User: A loop histidine sits among tyrosines and leucines at this site on the ascorbate-specific PTS system EIIA component from Oceanotoga. What suits a nanobody here?

Target: MSGKHYLEAVFLNEIIPLQNIKTNINAENWEQAVRISGELLLKNKSIKENYILKMIENVKKYGPYIVISPGIALAHAESSDDVLKNDISMIILKNGVKFGNKANDPVKIIISFSAKESKSHLKILSKLSEIMDNKDFYKKITNINKSEEIYTFINK

Starting nanobody: EVQLQASGGGLVQAGGSLRLSCAASGSNFSIPESAWYRQSPGKERELVAKSFKGTTSYADSVKGRFTISNDAAKNTVDLQMNSLKPEDTAVYYCNAKIILRFGRVRALMDVWGQGTQVTVSS

A model of the two together, with the target as the first chain:
């Protein structure tokens, strides 16, 4: 038997809330895209505004390490007092933006997350890694226009 | 999964030298930034030395006396401390910003080692 039992439990365990999924987003550049994605976490009171600044500063300082596969960025910063709750958001851009990662640019899918502790950080990374390892993930998500359909696809 | 282990502390006479070492262990990571901090009793933890992309920087109080260096082969970050003064007495902590690879996912994490005591006698 496979590990399907833990995946089936995901039906009742919401990975990304519907209100945290936005489609058809316009962003002029990667910095604006990261801000828009992070603002969903800020709206939920999951982070302080400085967390968004840290995410952007980290990309500038350490390079576009957050661009993790073709077309997908996973925006985050280290755990700190700027994180109030664990949370995850996703935006899908109308037009892709370049982060400076030649192998994976342009990016249309920005996932942002916050984690209060290192254990939560690793758990969130593990969940997201499993979702994104689906070879058709990018193509399916970018071809869906409605947040409700994306929500159903991700949280199945 | 990534752990930092600091060592090399001890008791030394003023004017002496110590070399602290911070060994990183674990798998599937890189270290774009490393640092040494120190904390004296009743004081806040302060940055002593930092290394980022081959560029080093130091607190004013240790410039010219301390040298941070990296050994990629041993996966260590060392702090050579020369001309030690009683005011250098503190618990020294190594710190690293790491990029952990988790499948295709990369995450920036902040990792701290256990402290190592340095005591400089008059």
């Amino acid at each position: 038997m496979s590990g399907k039992h833990y995946l089936e439990a995901v039906f009742l365990n919401e990975i990304i809330p519907l209100q945290n999924i936005k489609t058809n987003i316009n962003a002029e550049n990667w910095e604006q895209a990261v801000r828009i994605s992070g603002e969903l976490l800020l709206k939920n009171k999951s982070i302080k505004e400085n967390y968004i600044l840290k995410m952007i500063e980290n990309v500038k300082k350490y390079g576009p390490y957050i661009v993790i596969s073709p077309g997908i960025a996973l925006a985050h910063a280290e755990s700190s007092d700027d994180v109030l709750k664990n949370d995850i958001s996703m935006i899908i851009l109308k037009n892709g933006v370049k982060f400076g990662n030649k192998a994976n640019d342009p990016v249309k899918i920005i996932i942002s997350f916050s984690a209060k502790e290192s254990k939560s950080h690793l758990k969130i990374l593990s969940k997201l890694s499993e979702i994104m390892d689906n070879k058709d993930f990018y193509k399916k998500i970018t071809n869906i226009n409605k947040s409700e359909e994306i929500y159903t696809f991700i949280n199945k | 999964e990534v752990q930092l282990q600091a060592s090399g502390g001890g008791l030394v006479q003023a004017g002496g030298s110590l070399r602290l070492s911070c060994a990183a262990s674990g798998s599937n990571f890189s270290i774009p930034e490393s640092a040494w901090y120190r904390q004296s009793p009743g004081k806040e933890r302060e940055l002593v030395a930092k290394s980022f992309k081959g560029t080093t920087s130091y607190a004013d109080s240790v410039k010219g006396r301390f040298t941070i260096s990296n050994d990629a082969a041993k996966n260590t970050v060392d702090l050579q401390m020369n001309s030690l003064k009683p005011e250098d007495t503190a618990v020294y902590y190594c710190n690293a910003k790491i990029i952990l690879r988790f499948g295709r996912v990369r995450a920036l994490m902040d990792v701290w080692g256990q402290g190592t005591q340095v005591t400089v006698s008059s």

Advisor: All effects here are computed from the interfaces of predicted structures, not measured. Each candidate is compared with the reference, the best design so far. Numbering runs sequentially along each chain, without an antibody scheme.

User: In CDR3, Arg106 grazes target Tyr65, Ile68 and His76. What does R106S do?

Advisor: Predicted binding is essentially unchanged, so arginine stays. Serine hydrogen-bonds to Tyr65's backbone without evident benefit.

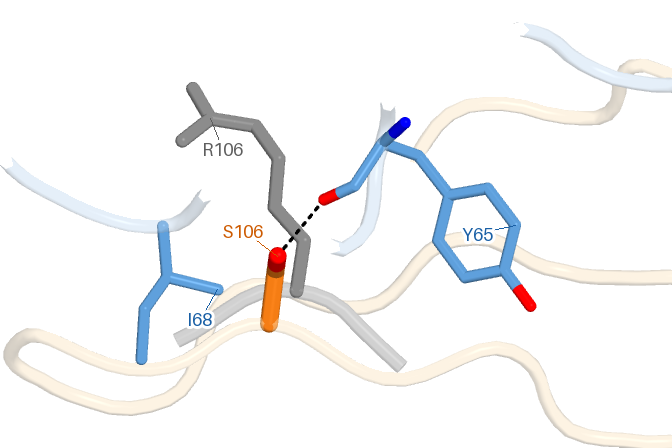
R106S near Tyr65 and Ile68, with the old side chain gray, the new orange and target residues blue. Here and below, any dashes link polar atoms that lie close in one sampled model; the discussion ignores those that don't recur across predictions.

User: CDR1's Glu33 salt-bridges target Lys61 and hydrogen-bonds to Tyr62. What about E33M?

Advisor: The predicted effect is negative. No reliable pose emerges, probably because methionine cannot replace those polar links.

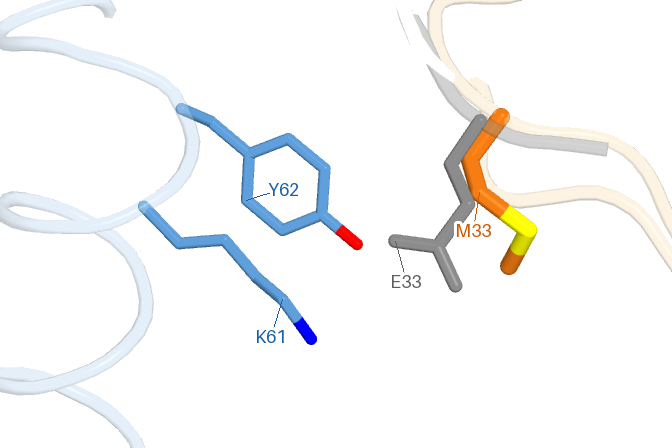
E33M beside target Lys61 and Tyr62.

User: And V105L, where CDR3's valine touches target Leu125 and Ser129?

Advisor: This is a better predicted binder and becomes the reference. Leucine additionally meets target Ile68, Leu74, Leu128 and Met132, likely filling this hydrophobic patch more fully.

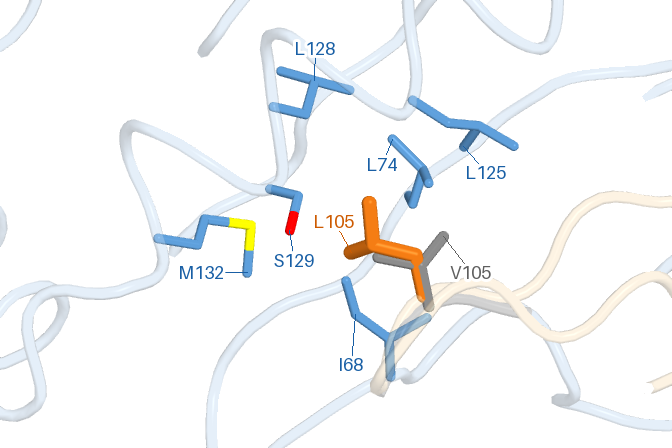
V105L among target Ile68, Leu74, Leu125, Leu128, Ser129 and Met132.

User: Next are P32L and S34T in CDR1, with D110E in CDR3. Pro32 touches target Tyr62, Asp110 touches Glu78, and Ser34 has no stable partner.

Advisor: Together they give a predicted gain, and all carry forward. Their partners stay the same, while binder Leu105 loses target Ile68, so the contacts don't explain it.

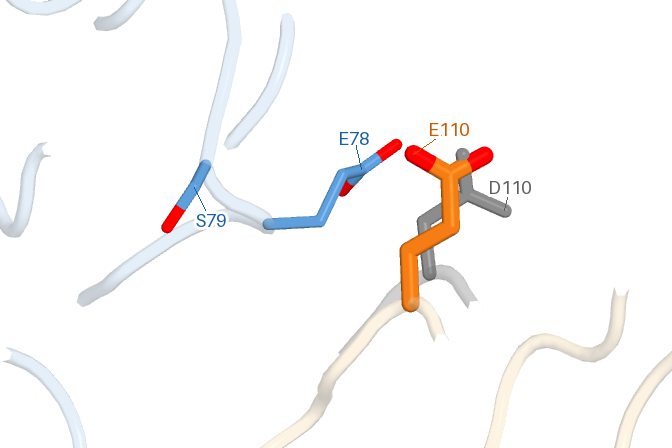
D110E near target Glu78 and Ser79.

User: What about L32V, L100Y and A107D? Leu32 meets target Tyr62; in CDR3, Leu100 brushes target Leu122 and Leu125, and Ala107 rests against His76 and Leu125.

Advisor: The modelled interaction gets weaker. Valine and tyrosine keep similar contacts, while aspartate hydrogen-bonds to target His76 and His121. Burying its charge may cost more than those bonds repay, though no edit is isolated.

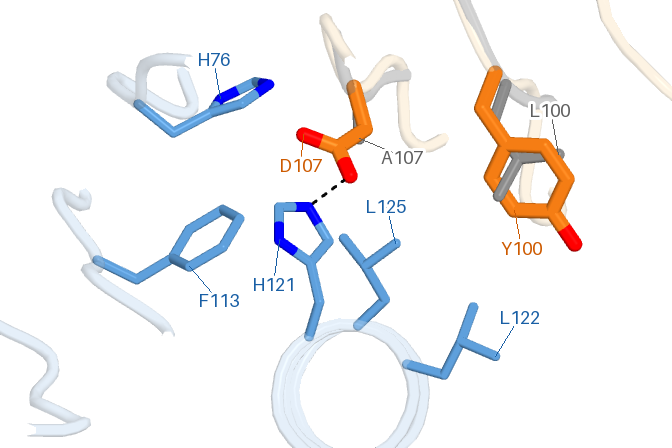
A107D and L100Y near target His76, His121, Leu122 and Leu125.

User: CDR3's Met109 lies against target Ser118 and His121. How does M109L fare?

Advisor: The predicted effect is neutral, and methionine stays. Leucine retains only His121, suggesting the Ser118 contact matters little.

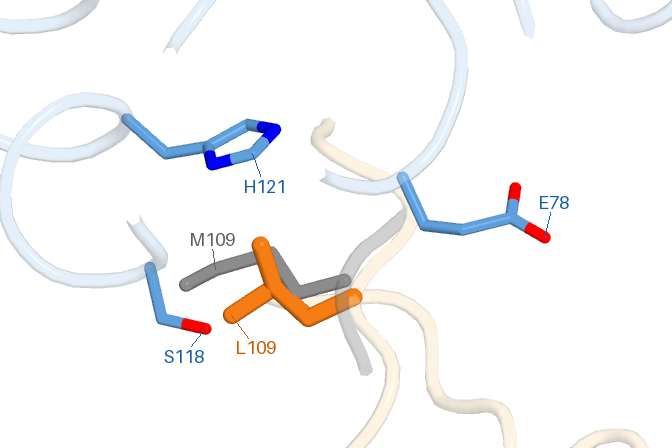
M109L beside target Ser118 and His121.

User: Consider F102M, A107W and L108S in CDR3. Phe102 covers target Leu125, Ser126 and Ser129; Ala107 meets His76 and Leu125; Leu108 touches Asn58, Tyr62 and Tyr65, its backbone bonding to His76.

Advisor: That is a large predicted loss. Methionine finds no lasting contact, tryptophan adds target His121 and Leu122, and serine hydrogen-bonds to Tyr65 and Glu78 but leaves Asn58 and Tyr62. Binder Lys97 loses its salt bridge to target Glu78. Crowding and lost hydrophobic packing may both contribute.

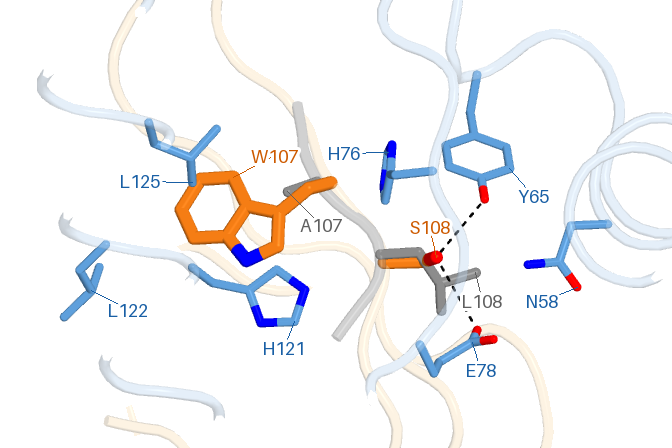
L108S and A107W near target Tyr65, His76, Glu78 and His121.

User: And I31P, L100R and F102V? CDR1's Ile31 lacks a stable partner, Leu100 skims target Leu122 and Leu125, and Phe102 covers Leu125, Ser126 and Ser129.

Advisor: These are expected to enhance affinity, and all join the reference. Arginine hydrogen-bonds to target Ser118 and His121 while lying along Leu122 and Leu125. Valine keeps only Leu125, and proline remains unengaged. Binder Arg106 and Leu108 also gain hydrogen bonds. Arginine's long stem and polar tip plausibly help, but the edits arrive together.

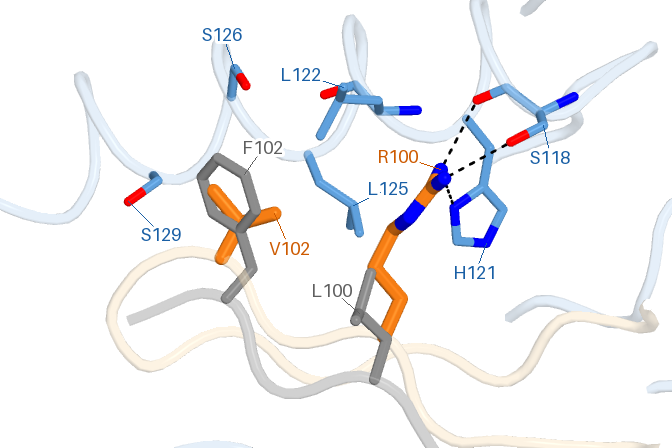
L100R and F102V near target Ser118, His121, Leu122 and Leu125.

User: Leu32 rests on target Tyr62. What does L32I change?

Advisor: Predicted affinity holds level, so leucine remains. Isoleucine meets the same ring, which apparently accepts either shape.

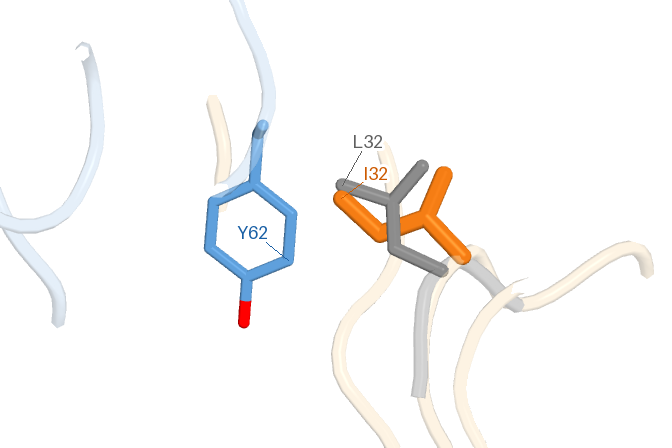
L32I beside target Tyr62.

User: Arg106 now hydrogen-bonds to the backbones of target Tyr65 and Val67. What about R106P?

Advisor: This candidate is a poorer predicted binder. Proline contacts target Tyr65 and Ile68 and makes a backbone bond to His76, but arginine's bonds vanish, as do those of binder Arg100. A stiffened loop may transmit the disturbance.

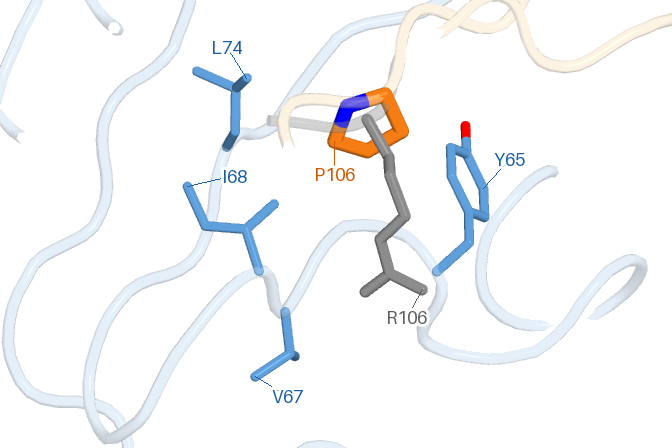
R106P near target Tyr65, Val67 and Ile68.

User: How about F52I, R100K and R106D? CDR2's Phe52 touches target Lys61 and Tyr62, Arg100 bonds to Ser118 and His121, and Arg106 to Tyr65 and Val67.

Advisor: The modelled interaction gets much weaker, and the pose changes. Isoleucine only grazes target Glu130, lysine has no consistent partner, and aspartate makes a backbone bond to His76. Removing several anchors at once probably unsettles the original arrangement.

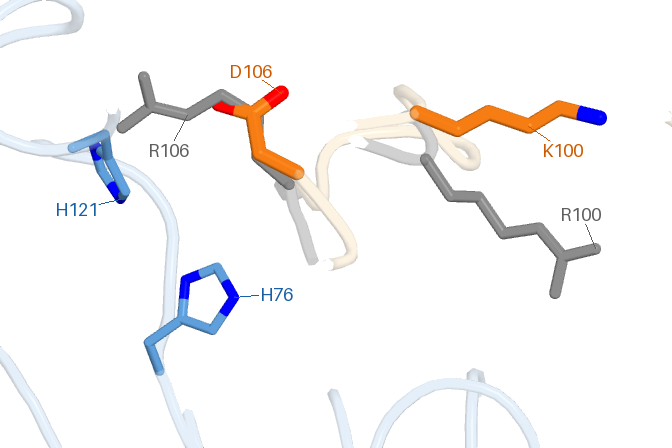
R106D and R100K near target His76 and His121, with the old binder overlaid on the new pose.

User: Ala107 sits against target His76 and Leu125. What does A107Q do?

Advisor: It is expected to reduce affinity. Glutamine keeps only Leu125, and binder Arg100 loses its bonds to the side chains of target Ser118 and His121. Space here seems limited, consistent with the aspartate and tryptophan candidates.

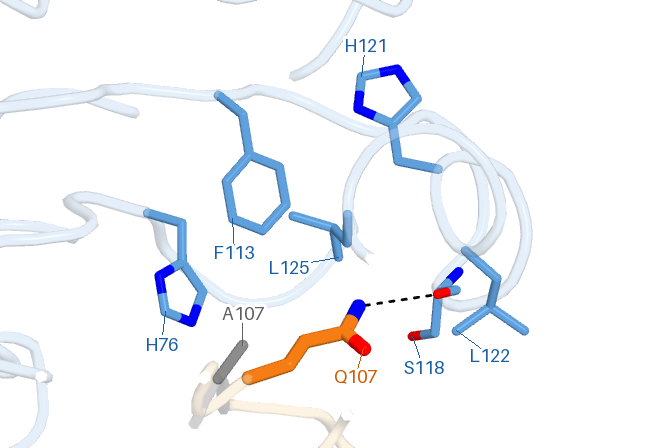
A107Q near target His76, Ser118, His121 and Leu125.

User: Take F52Y, R100L and L105P. Phe52 meets target Lys61 and Tyr62, Arg100 bonds to Ser118 and His121, and Leu105 contacts Leu125, Leu128, Ser129 and Met132.

Advisor: A predicted loss follows. Tyrosine bonds to target Lys61's backbone, but leucine touches only Leu125 and proline misses Met132. The lost hydrogen bonds and packing likely outweigh that addition.

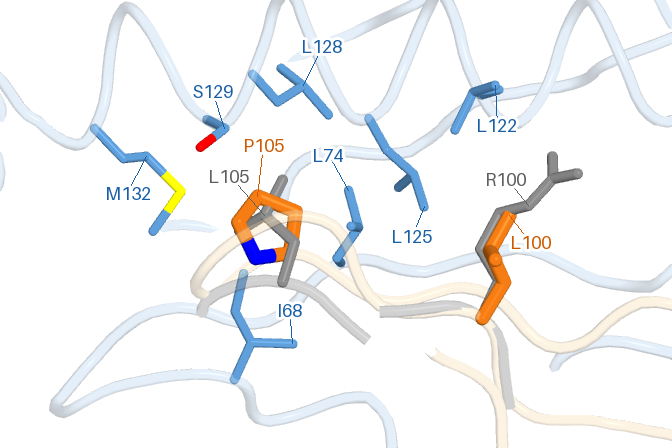
L105P and R100L near target Leu122, Leu125, Leu128 and Met132.

User: What of R100L, V102L and L105V? Arg100 and Leu105 have those same partners, and Val102 touches target Leu125.

Advisor: Their predicted effect is negative. Leu102 adds a backbone bond to target Ser129, and Val105 contacts the hydrophobic patch broadly, including Met132. Leu100 touches only target Leu122, so losing arginine's bonds is the likeliest cause, though unproven.

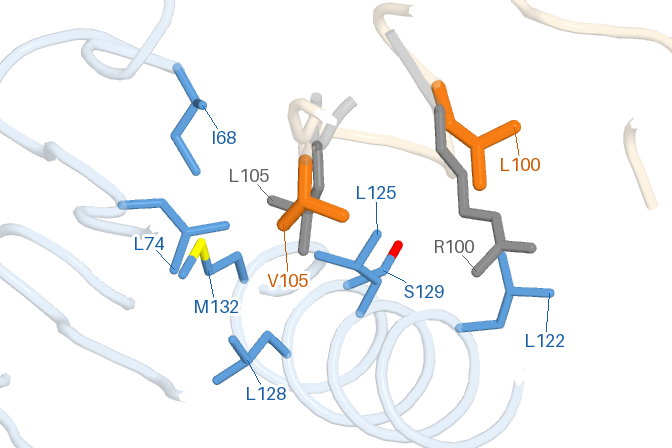
L105V and R100L near target Ile68, Leu122, Leu125 and Met132.

User: And F52L, K53D and L105Q? Phe52 meets target Lys61 and Tyr62, its neighbor Lys53 brushes Lys61, and Leu105 occupies the hydrophobic patch.

Advisor: The result is a poorer predicted binder, docked differently. Leucine moves to target Ser129 and Glu130, aspartate skims Ser126, and glutamine hydrogen-bonds to Tyr65 and His76. A polar side chain may suit the original patch poorly, although the CDR2 edits could also contribute.

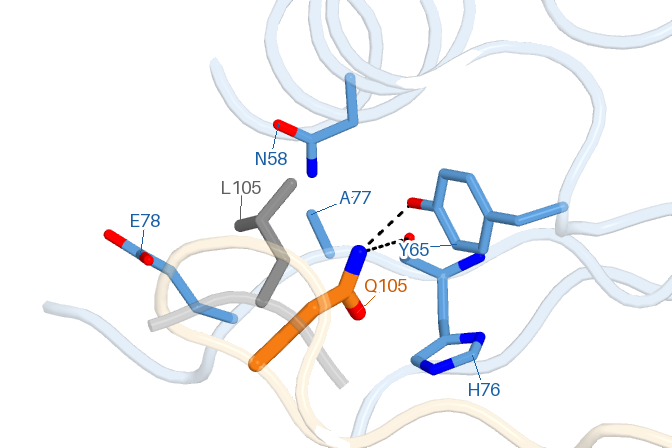
L105Q near target Tyr65, His76 and Glu78, with the old binder overlaid on the new pose.

User: What happens with R100V, L105Y and E110H? Arg100 bonds to target Ser118 and His121, Leu105 fills the patch, and Glu110 touches target Glu78.

Advisor: The predicted loss is large. Without a dependable pose, contacts cannot explain it, though missing hydrogen bonds and tyrosine's bulk are plausible causes.

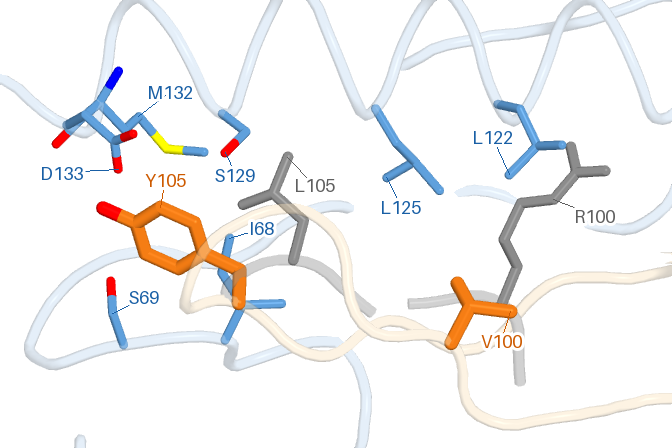
L105Y and R100V near target Ile68, Leu122, Leu125 and Met132.

User: Which design comes out best?

Advisor: The reference carrying I31P, P32L, S34T, L100R, F102V, V105L and D110E is a far better predicted binder than the start, with moderate confidence in its interface.

Final sequence: EVQLQASGGGLVQAGGSLRLSCAASGSNFSPLETAWYRQSPGKERELVAKSFKGTTSYADSVKGRFTISNDAAKNTVDLQMNSLKPEDTAVYYCNAKIIRRVGRLRALMEVWGQGTQVTVSS

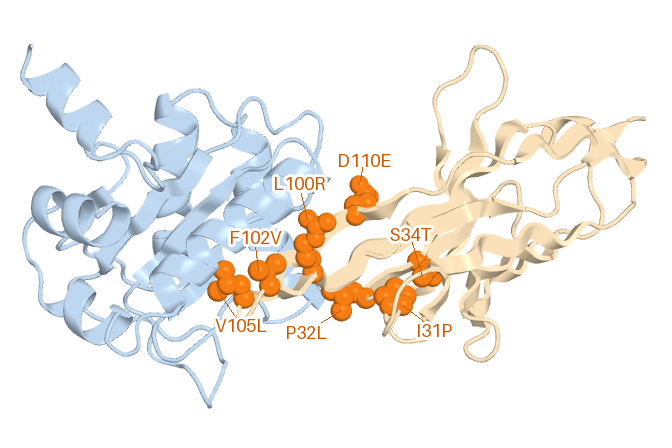
The final complex, with the target pale blue, the binder pale orange and changed side chains as orange spheres.

User: What does this target want from a binder?

Advisor: The predictions favor an interface carried mainly by CDR3: leucine at 105 against target Leu125, Leu128 and Met132, a small alanine at 107 beside His76, and leucine at 108 against Tyr62 and Tyr65. They also favor arginine at 100, bonding to target Ser118 and His121, though the evidence for positions 100 and 108 comes from combined edits.

Outside that loop, binder Glu33 supplies polar links to target Lys61 and Tyr62, with binder Phe52 packed alongside. Positions 32 and 109 tolerate similar hydrophobic side chains. The predictions argue against removing Glu33's acid, enlarging Ala107 or putting proline at 106, and more tentatively against proline, glutamine or tyrosine at 105.